# Substitutions in a minibinder against an HTH cro/C1-type domain-containing protein

The target is an HTH cro/C1-type domain-containing protein.

Target sequence: MIIKPIKSEQDYEKALERLEVIFDSAENTKEGDEADILSMLIDNYENQHYPIEAPDPIEAIKIRMEEMNLKQKDLVGIIGGKSRVSEILNKKKRLTVDMIRELERVLHISASVLVNNYQLSK

Starting binder sequence: SEREKFDRKVAIESLENIIEVLEESGLDPIEGTLKLAKKTLSLTKKGEITIQEITIAFQLLIKFITRLFEKEGKELPEKLQRTFIRIYLTFFSN

Every structure and binding outcome here is computed; none is measured.

## Variant 1: R3K and S93N

Problem: What would you expect R3K and S93N together to do to the starting binder's predicted binding strength?

Solution: Probably nothing, so the starting design remains the baseline. In the binder's first helix, K3 loses the contact R3 makes with target H108. In its terminal loop, N93 gains a hydrogen bond to the backbone of target S110. Gains and losses may cancel, but the two effects cannot be separated.

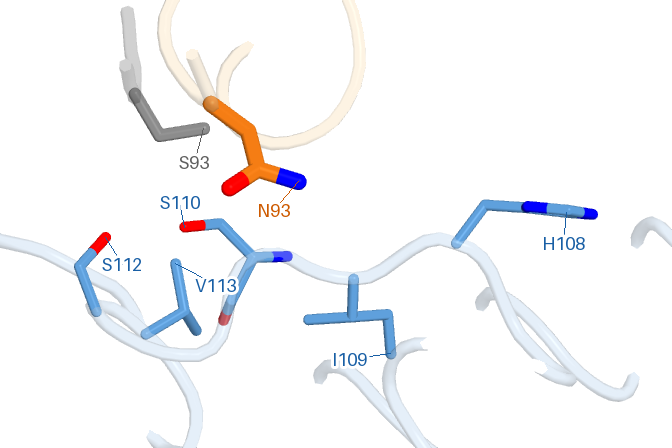
S93N near target H108, I109 and S110, with the old side chain gray, the new one orange and target residues blue. Throughout, dashed lines are the polar contacts of just the one model drawn; some don't hold up in repeat predictions, and the text doesn't count them.

## Variant 2: E72D

Problem: Tell me whether E72D leaves predicted binding better or worse than the baseline's.

Solution: Neither; it looks about equal, and E72 stays. Neither side chain at this helix 3 position makes steady contact with the target, which probably explains why shortening the acid matters so little.

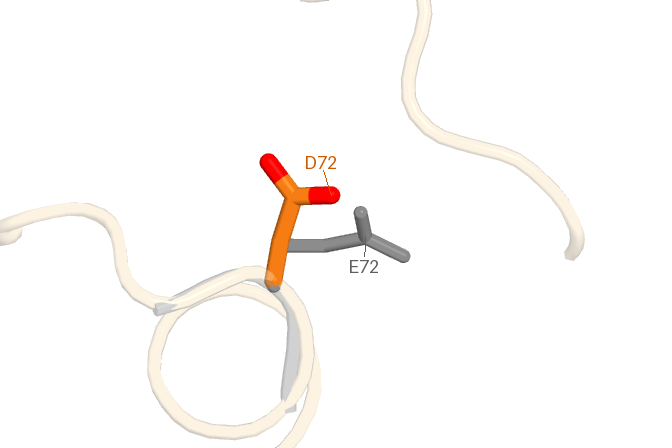
E72D, with the old binder laid onto the new pose and no target residue close enough to draw.

## Variant 3: Y88R

Problem: Is the target predicted to be held more firmly with Y88R?

Solution: No, less firmly, so Y88 stays. From helix 4, the tyrosine lies against target I52, A54 and P55, whereas arginine finds no lasting partner. A broad ring appears to suit this nonpolar patch better than a flexible, charged chain.

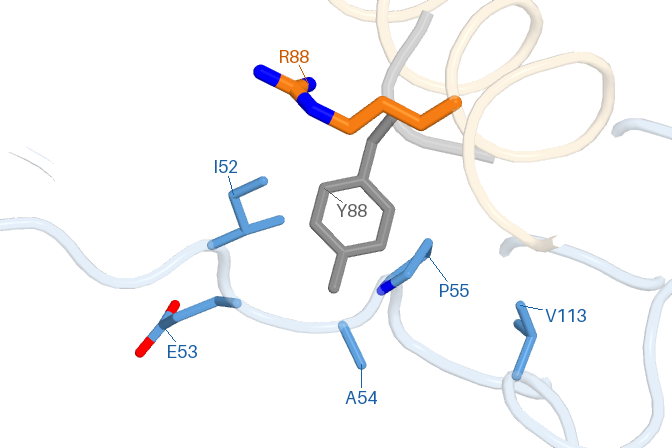
Y88R beside target I52, E53, A54 and P55.

## Variant 4: R3H and K63H

Problem: For predicted binding, is the variant with R3H and K63H an upgrade or a downgrade?

Solution: A sideways move, and neither substitution is kept. Binder K63 only grazes target L16 and E46, while H63 rests against target E46 and Y50, hydrogen bonding to the former and to the backbone of the latter. Binder H3 loses touch with target H108. The added hydrogen bonds bring no net benefit in this pairing.

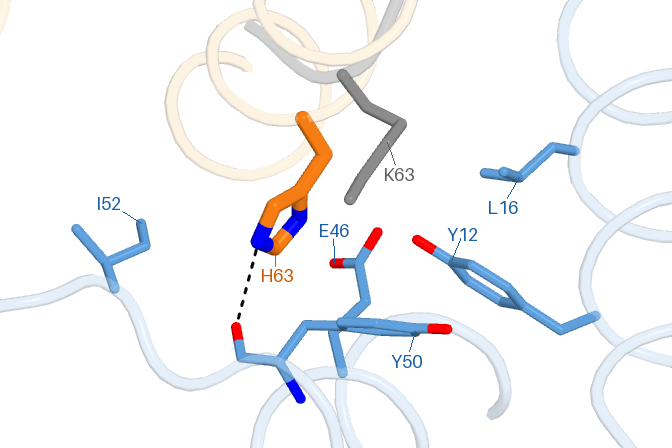
K63H among target Y12, L16, E46, Y50 and I52.

## Variant 5: S93D

Problem: Explain whether S93D gains or loses predicted affinity compared with the baseline.

Solution: It gains predicted affinity and becomes the baseline. Serine only brushes target S110, S112 and V113. Aspartate settles against target S110 and hydrogen bonds to both its backbone and its side chain. A carboxylate can accept bonds from an amide and a hydroxyl at once, which plausibly fastens the binder's tail to this loop.

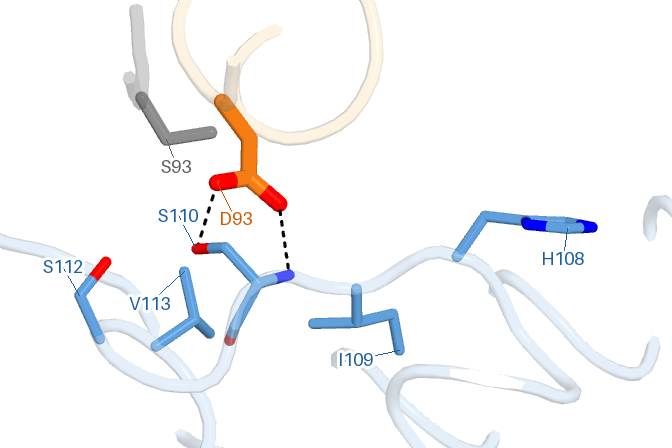
S93D near target S110, S112 and V113.

## Variant 6: L89M

Problem: What, if anything, would you expect L89M to do to binding strength?

Solution: The prediction is a large weakening, so L89 stays. This helix 4 leucine touches target A60 and I109, and its backbone hydrogen bonds to target R64. Methionine keeps the nonpolar contacts and also reaches target I63 and R64, but the hydrogen bond disappears and binder F92 leaves target I52. The longer, unbranched chain may seat the helix poorly, although the contacts do not fully explain so large a drop.

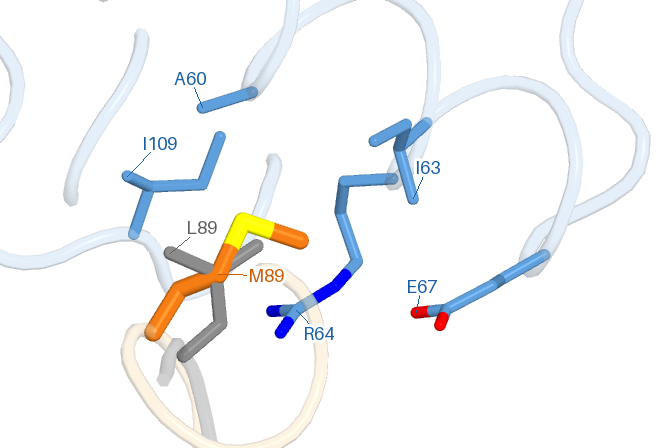
L89M among target A60, I63, R64 and I109.

## Variant 7: F92L

Problem: With F92L, is the binder expected to bind better or worse than the baseline?

Solution: Worse, by prediction, and F92 is retained. The phenylalanine reaches from the end of helix 4 to target I52, a contact leucine does not sustain. Hydrophobicity alone seems insufficient without the ring's reach.

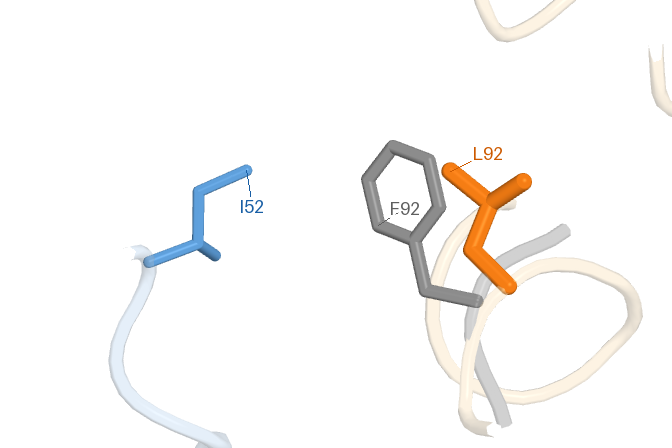
F92L beside target I52.

## Variant 8: F64R

Problem: Does F64R leave the target more firmly bound in the prediction?

Solution: Yes, the modelled hold is firmer, and F64R joins the baseline. On helix 3, phenylalanine only skims target L16. Arginine lies against that leucine and forms a salt bridge with target E46, while binder K71 gains one with target E13. A long carbon chain with a positive tip seems well matched to a surface that mixes nonpolar and acidic residues.

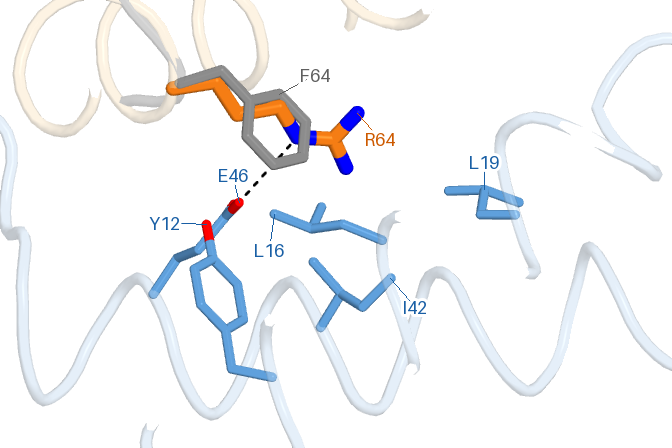
F64R near target L16 and E46, with the old binder laid onto the new pose.

## Variant 9: D93S

Problem: Is D93S an upgrade or a downgrade for modelled binding?

Solution: A downgrade, so D93 stays. Aspartate's snug fit and hydrogen bonds at target S110 give way to a bond from the serine's own backbone. The preference for aspartate therefore holds with F64R present too.

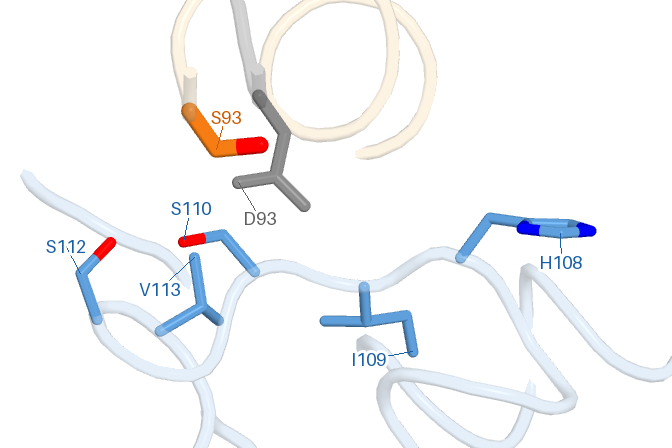
D93S near target I109, S110 and V113.

## Variant 10: P29K

Problem: Does the P29K variant gain or lose computed affinity, and why?

Solution: It gains computed affinity and is carried forward. Proline in this binder loop has no steady partner on the target, while lysine forms a salt bridge with target E13. Extra positive charge facing an acidic helix is a likely reason for the gain, which comes even though binder L36 loses contact with target F23.

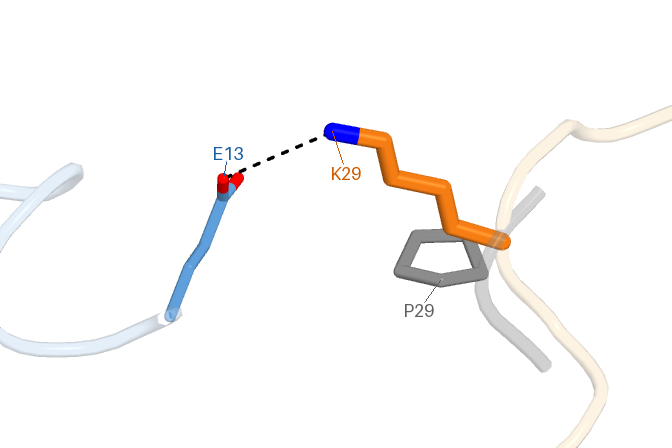
P29K beside target E13.

## Variant 11: E70P

Problem: How would you expect E70P to affect binding strength, if at all?

Solution: It is predicted to weaken binding, and E70 stays. The glutamate only grazes target Y50, and proline makes no steady contact. The main losses lie elsewhere: binder K29 loses its bridge to target E13, and binder K63 its bonds to target D43 and N47. Proline cannot donate a backbone hydrogen bond, so it may distort helix 3.

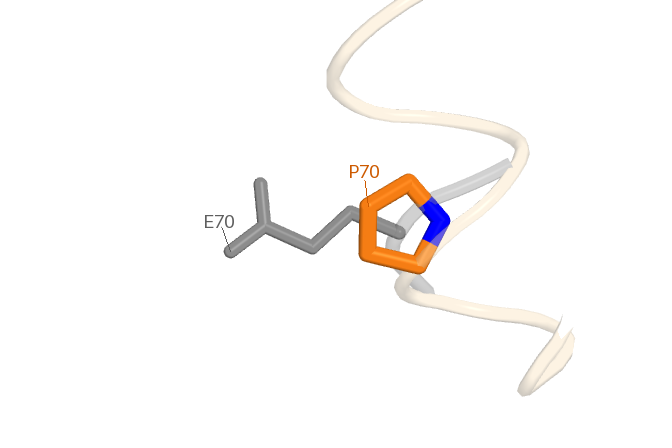
E70P, with the old binder laid onto the new pose and no target residue near enough to show.

## Variant 12: E70D

Problem: Tell me whether modelled binding is better or worse with E70D.

Solution: Neither; it looks about equal, and the baseline stands. Aspartate, like glutamate, makes only glancing contact with target Y50. This tolerance fits the idea that proline's cost comes from the backbone, though loss of charge is not excluded.

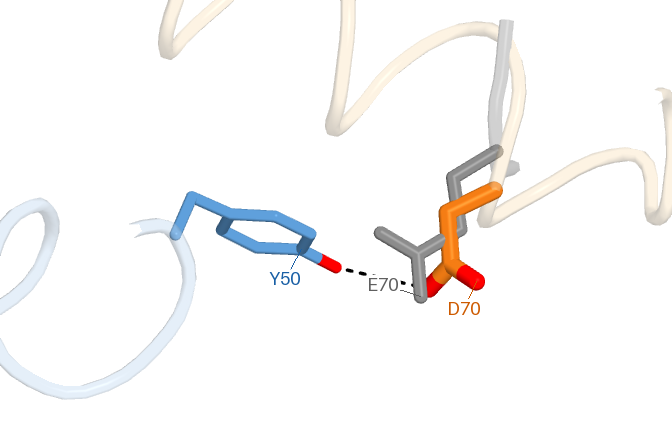
E70D beside target Y50.

## Variant 13: K63R

Problem: Would you predict a firmer hold on the target with K63R?

Solution: No, the predicted hold is looser, so K63 stays. In this baseline, lysine forms a salt bridge with target D43, hydrogen bonds to target N47 and lies along target E46, Y50 and I52. Arginine keeps the N47 bond, but moves its bridge to E46 and trades packing against Y50 for a bond to its backbone. Binder K29 also loses target E13. The bulkier tip may fit less well despite its identical charge.

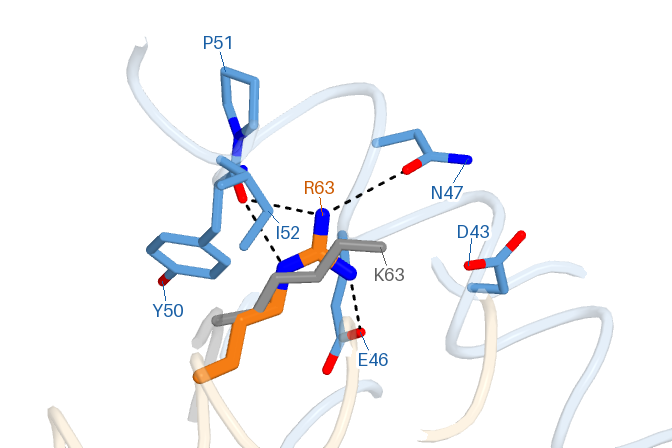
K63R among target D43, E46, N47, Y50 and I52.

## Variant 14: F6I

Problem: For predicted binding, does F6I count as an upgrade or a downgrade?

Solution: Neither; it is a sideways move, and F6 stays. In the baseline, this helix 1 residue hardly reaches target E67, and isoleucine has no stable contact. There appears to be little here to lose.

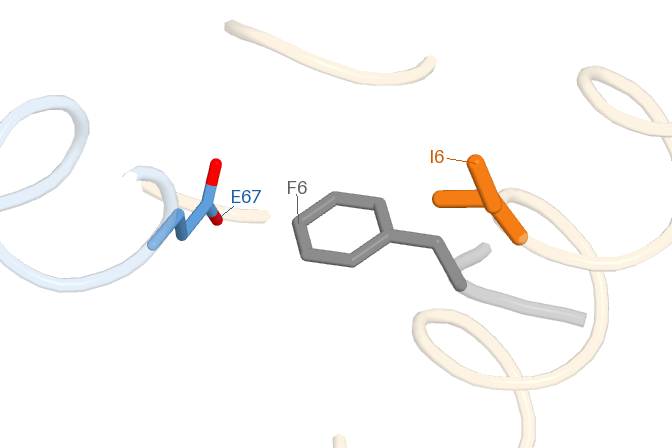
F6I near target E67.

## Variant 15: R67K

Problem: Explain whether predicted affinity rises or falls with R67K.

Solution: It falls, so R67 stays. Both side chains bridge from helix 3 to target E9 and E13, but only arginine also rests against target Y12 and Y50. Its flat guanidinium group probably suits these rings. The salt bridges from binder K29 and R64 disappear as well, which may add to the cost.

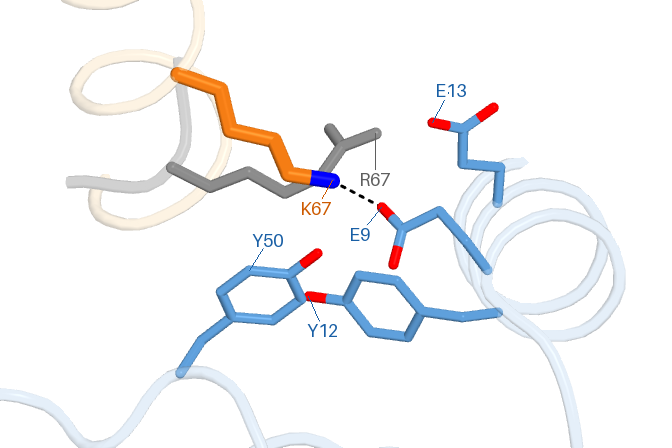
R67K among target E9, Y12, E13 and Y50.

## Variant 16: F92N

Problem: What effect, if any, would you expect F92N to have on binding strength?

Solution: Binding is predicted to be much weaker, and F92 stays. Asparagine loses the ring's contact with target I52, and binder K29 loses its bridge to target E13. Leucine and asparagine both fall short of I52, and asparagine's polarity may explain its larger penalty, though their baselines differ.

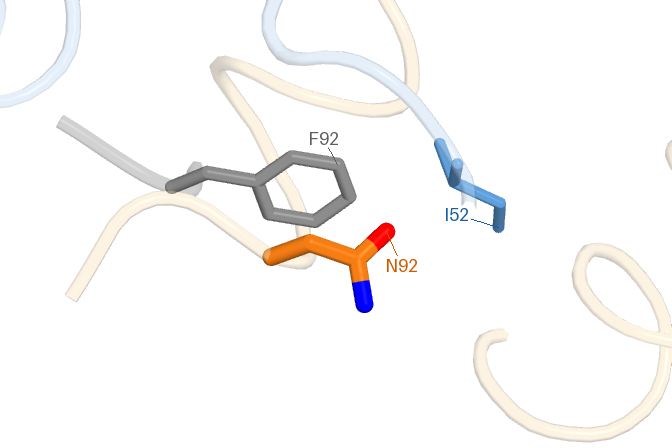
F92N beside target I52.

## Variant 17: Y88M and D93T

Problem: Do Y88M and D93T together leave predicted binding better or worse?

Solution: Far worse, and neither is kept. Binder M88 still touches target I52 but gives up the tyrosine's contacts with target A54 and P55. Binder T93 leans on target V113 and loses aspartate's hydrogen bonds to target S110. Both losses plausibly matter, but their shares cannot be separated.

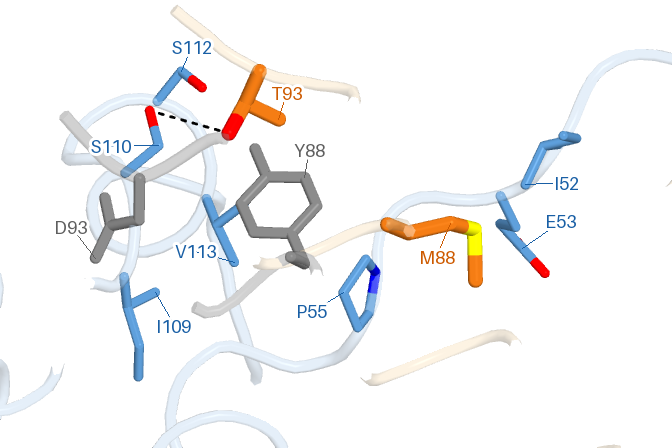
Y88M and D93T near target I52, P55, S110 and V113.

## Variant 18: G32L and L60R

Problem: Is the target bound more firmly in the model with G32L and L60R?

Solution: Yes, binding is predicted to be firmer, and both enter the baseline. On helix 2, glycine scarcely meets target E20, whereas leucine nestles against target L16, L19, E20 and F23. Binder K35 and L36 also gain contact with target F23. On helix 3, L60 only brushes target E46, while R60 bridges to target D43. Covering a largely nonpolar patch and pairing with an acid could both help, so neither substitution gets sole credit. The gain comes despite lost salt bridges from binder K29 and K63.

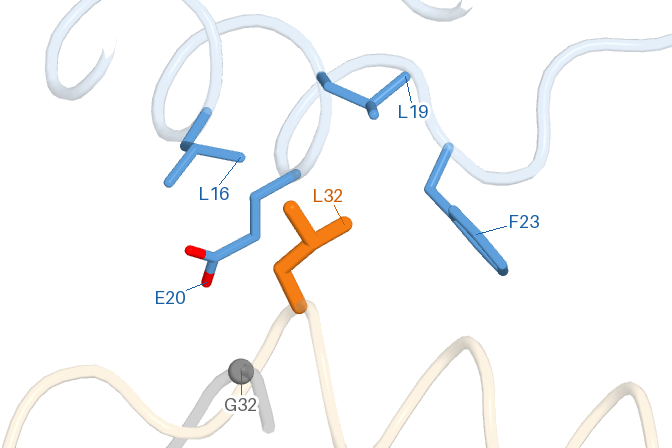
G32L among target L16, L19, E20 and F23.

## Variant 19: K35G and L89M

Problem: Does the variant with K35G and L89M gain or lose predicted affinity against the baseline?

Solution: It loses predicted affinity, and neither substitution is kept. Glycine gives up most of lysine's contact with target F23 and may loosen helix 2, while binder E31 comes close to the like-charged target E20. Binder M89 keeps the backbone hydrogen bond but rests on target R64 in place of I63. L89M is unfavorable alone in variant 6, so the drop cannot simply be assigned to K35G.

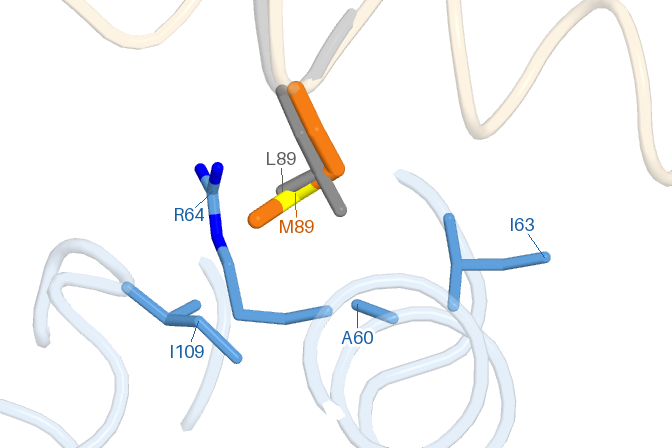
L89M beside target A60, I63, R64 and I109.

## The best design overall

Variant 18 ranks highest, with far better predicted binding than the start and a confidently modelled interface. It carries P29K, G32L, L60R, F64R and S93D.

Final binder sequence: SEREKFDRKVAIESLENIIEVLEESGLDKIELTLKLAKKTLSLTKKGEITIQEITIAFQRLIKRITRLFEKEGKELPEKLQRTFIRIYLTFFDN

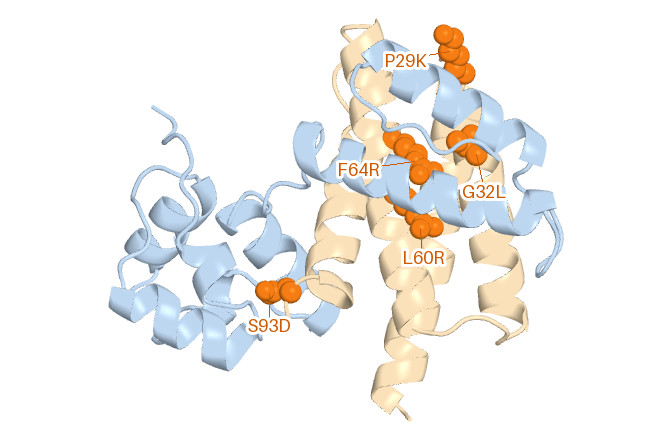
The whole final complex, with the target pale blue, the binder pale orange and side chains that differ from the start as orange spheres.

## What this target wants from a binder

The predictions favor positive side chains on binder helix 3, facing the target's acids: R60 at target D43, R64 at target E46, and R67 at target E9 and E13. Shape matters alongside charge, with lysine preferred over arginine at binder position 63 and the reverse at 67. Lysine is also favored over proline at binder position 29, although its salt bridge is absent from the final model.

On binder helix 4, they favor closely fitting, largely nonpolar residues: aromatic Y88 against target I52, A54 and P55, aromatic F92 against target I52, and branched L89 against target A60, I63 and I109. Just beyond, binder position 93 does best with an aspartate that hydrogen bonds to target S110. Binder L32 covers the patch around target L19 and F23, though its benefit is seen only together with R60.

The predictions argue against removing the rings at binder positions 88 and 92, placing methionine at 89, or putting proline into helix 3 at 70. The mild substitutions tried at peripheral binder positions 6, 70 and 72 change little, while even conservative ones within the interface can cost predicted affinity.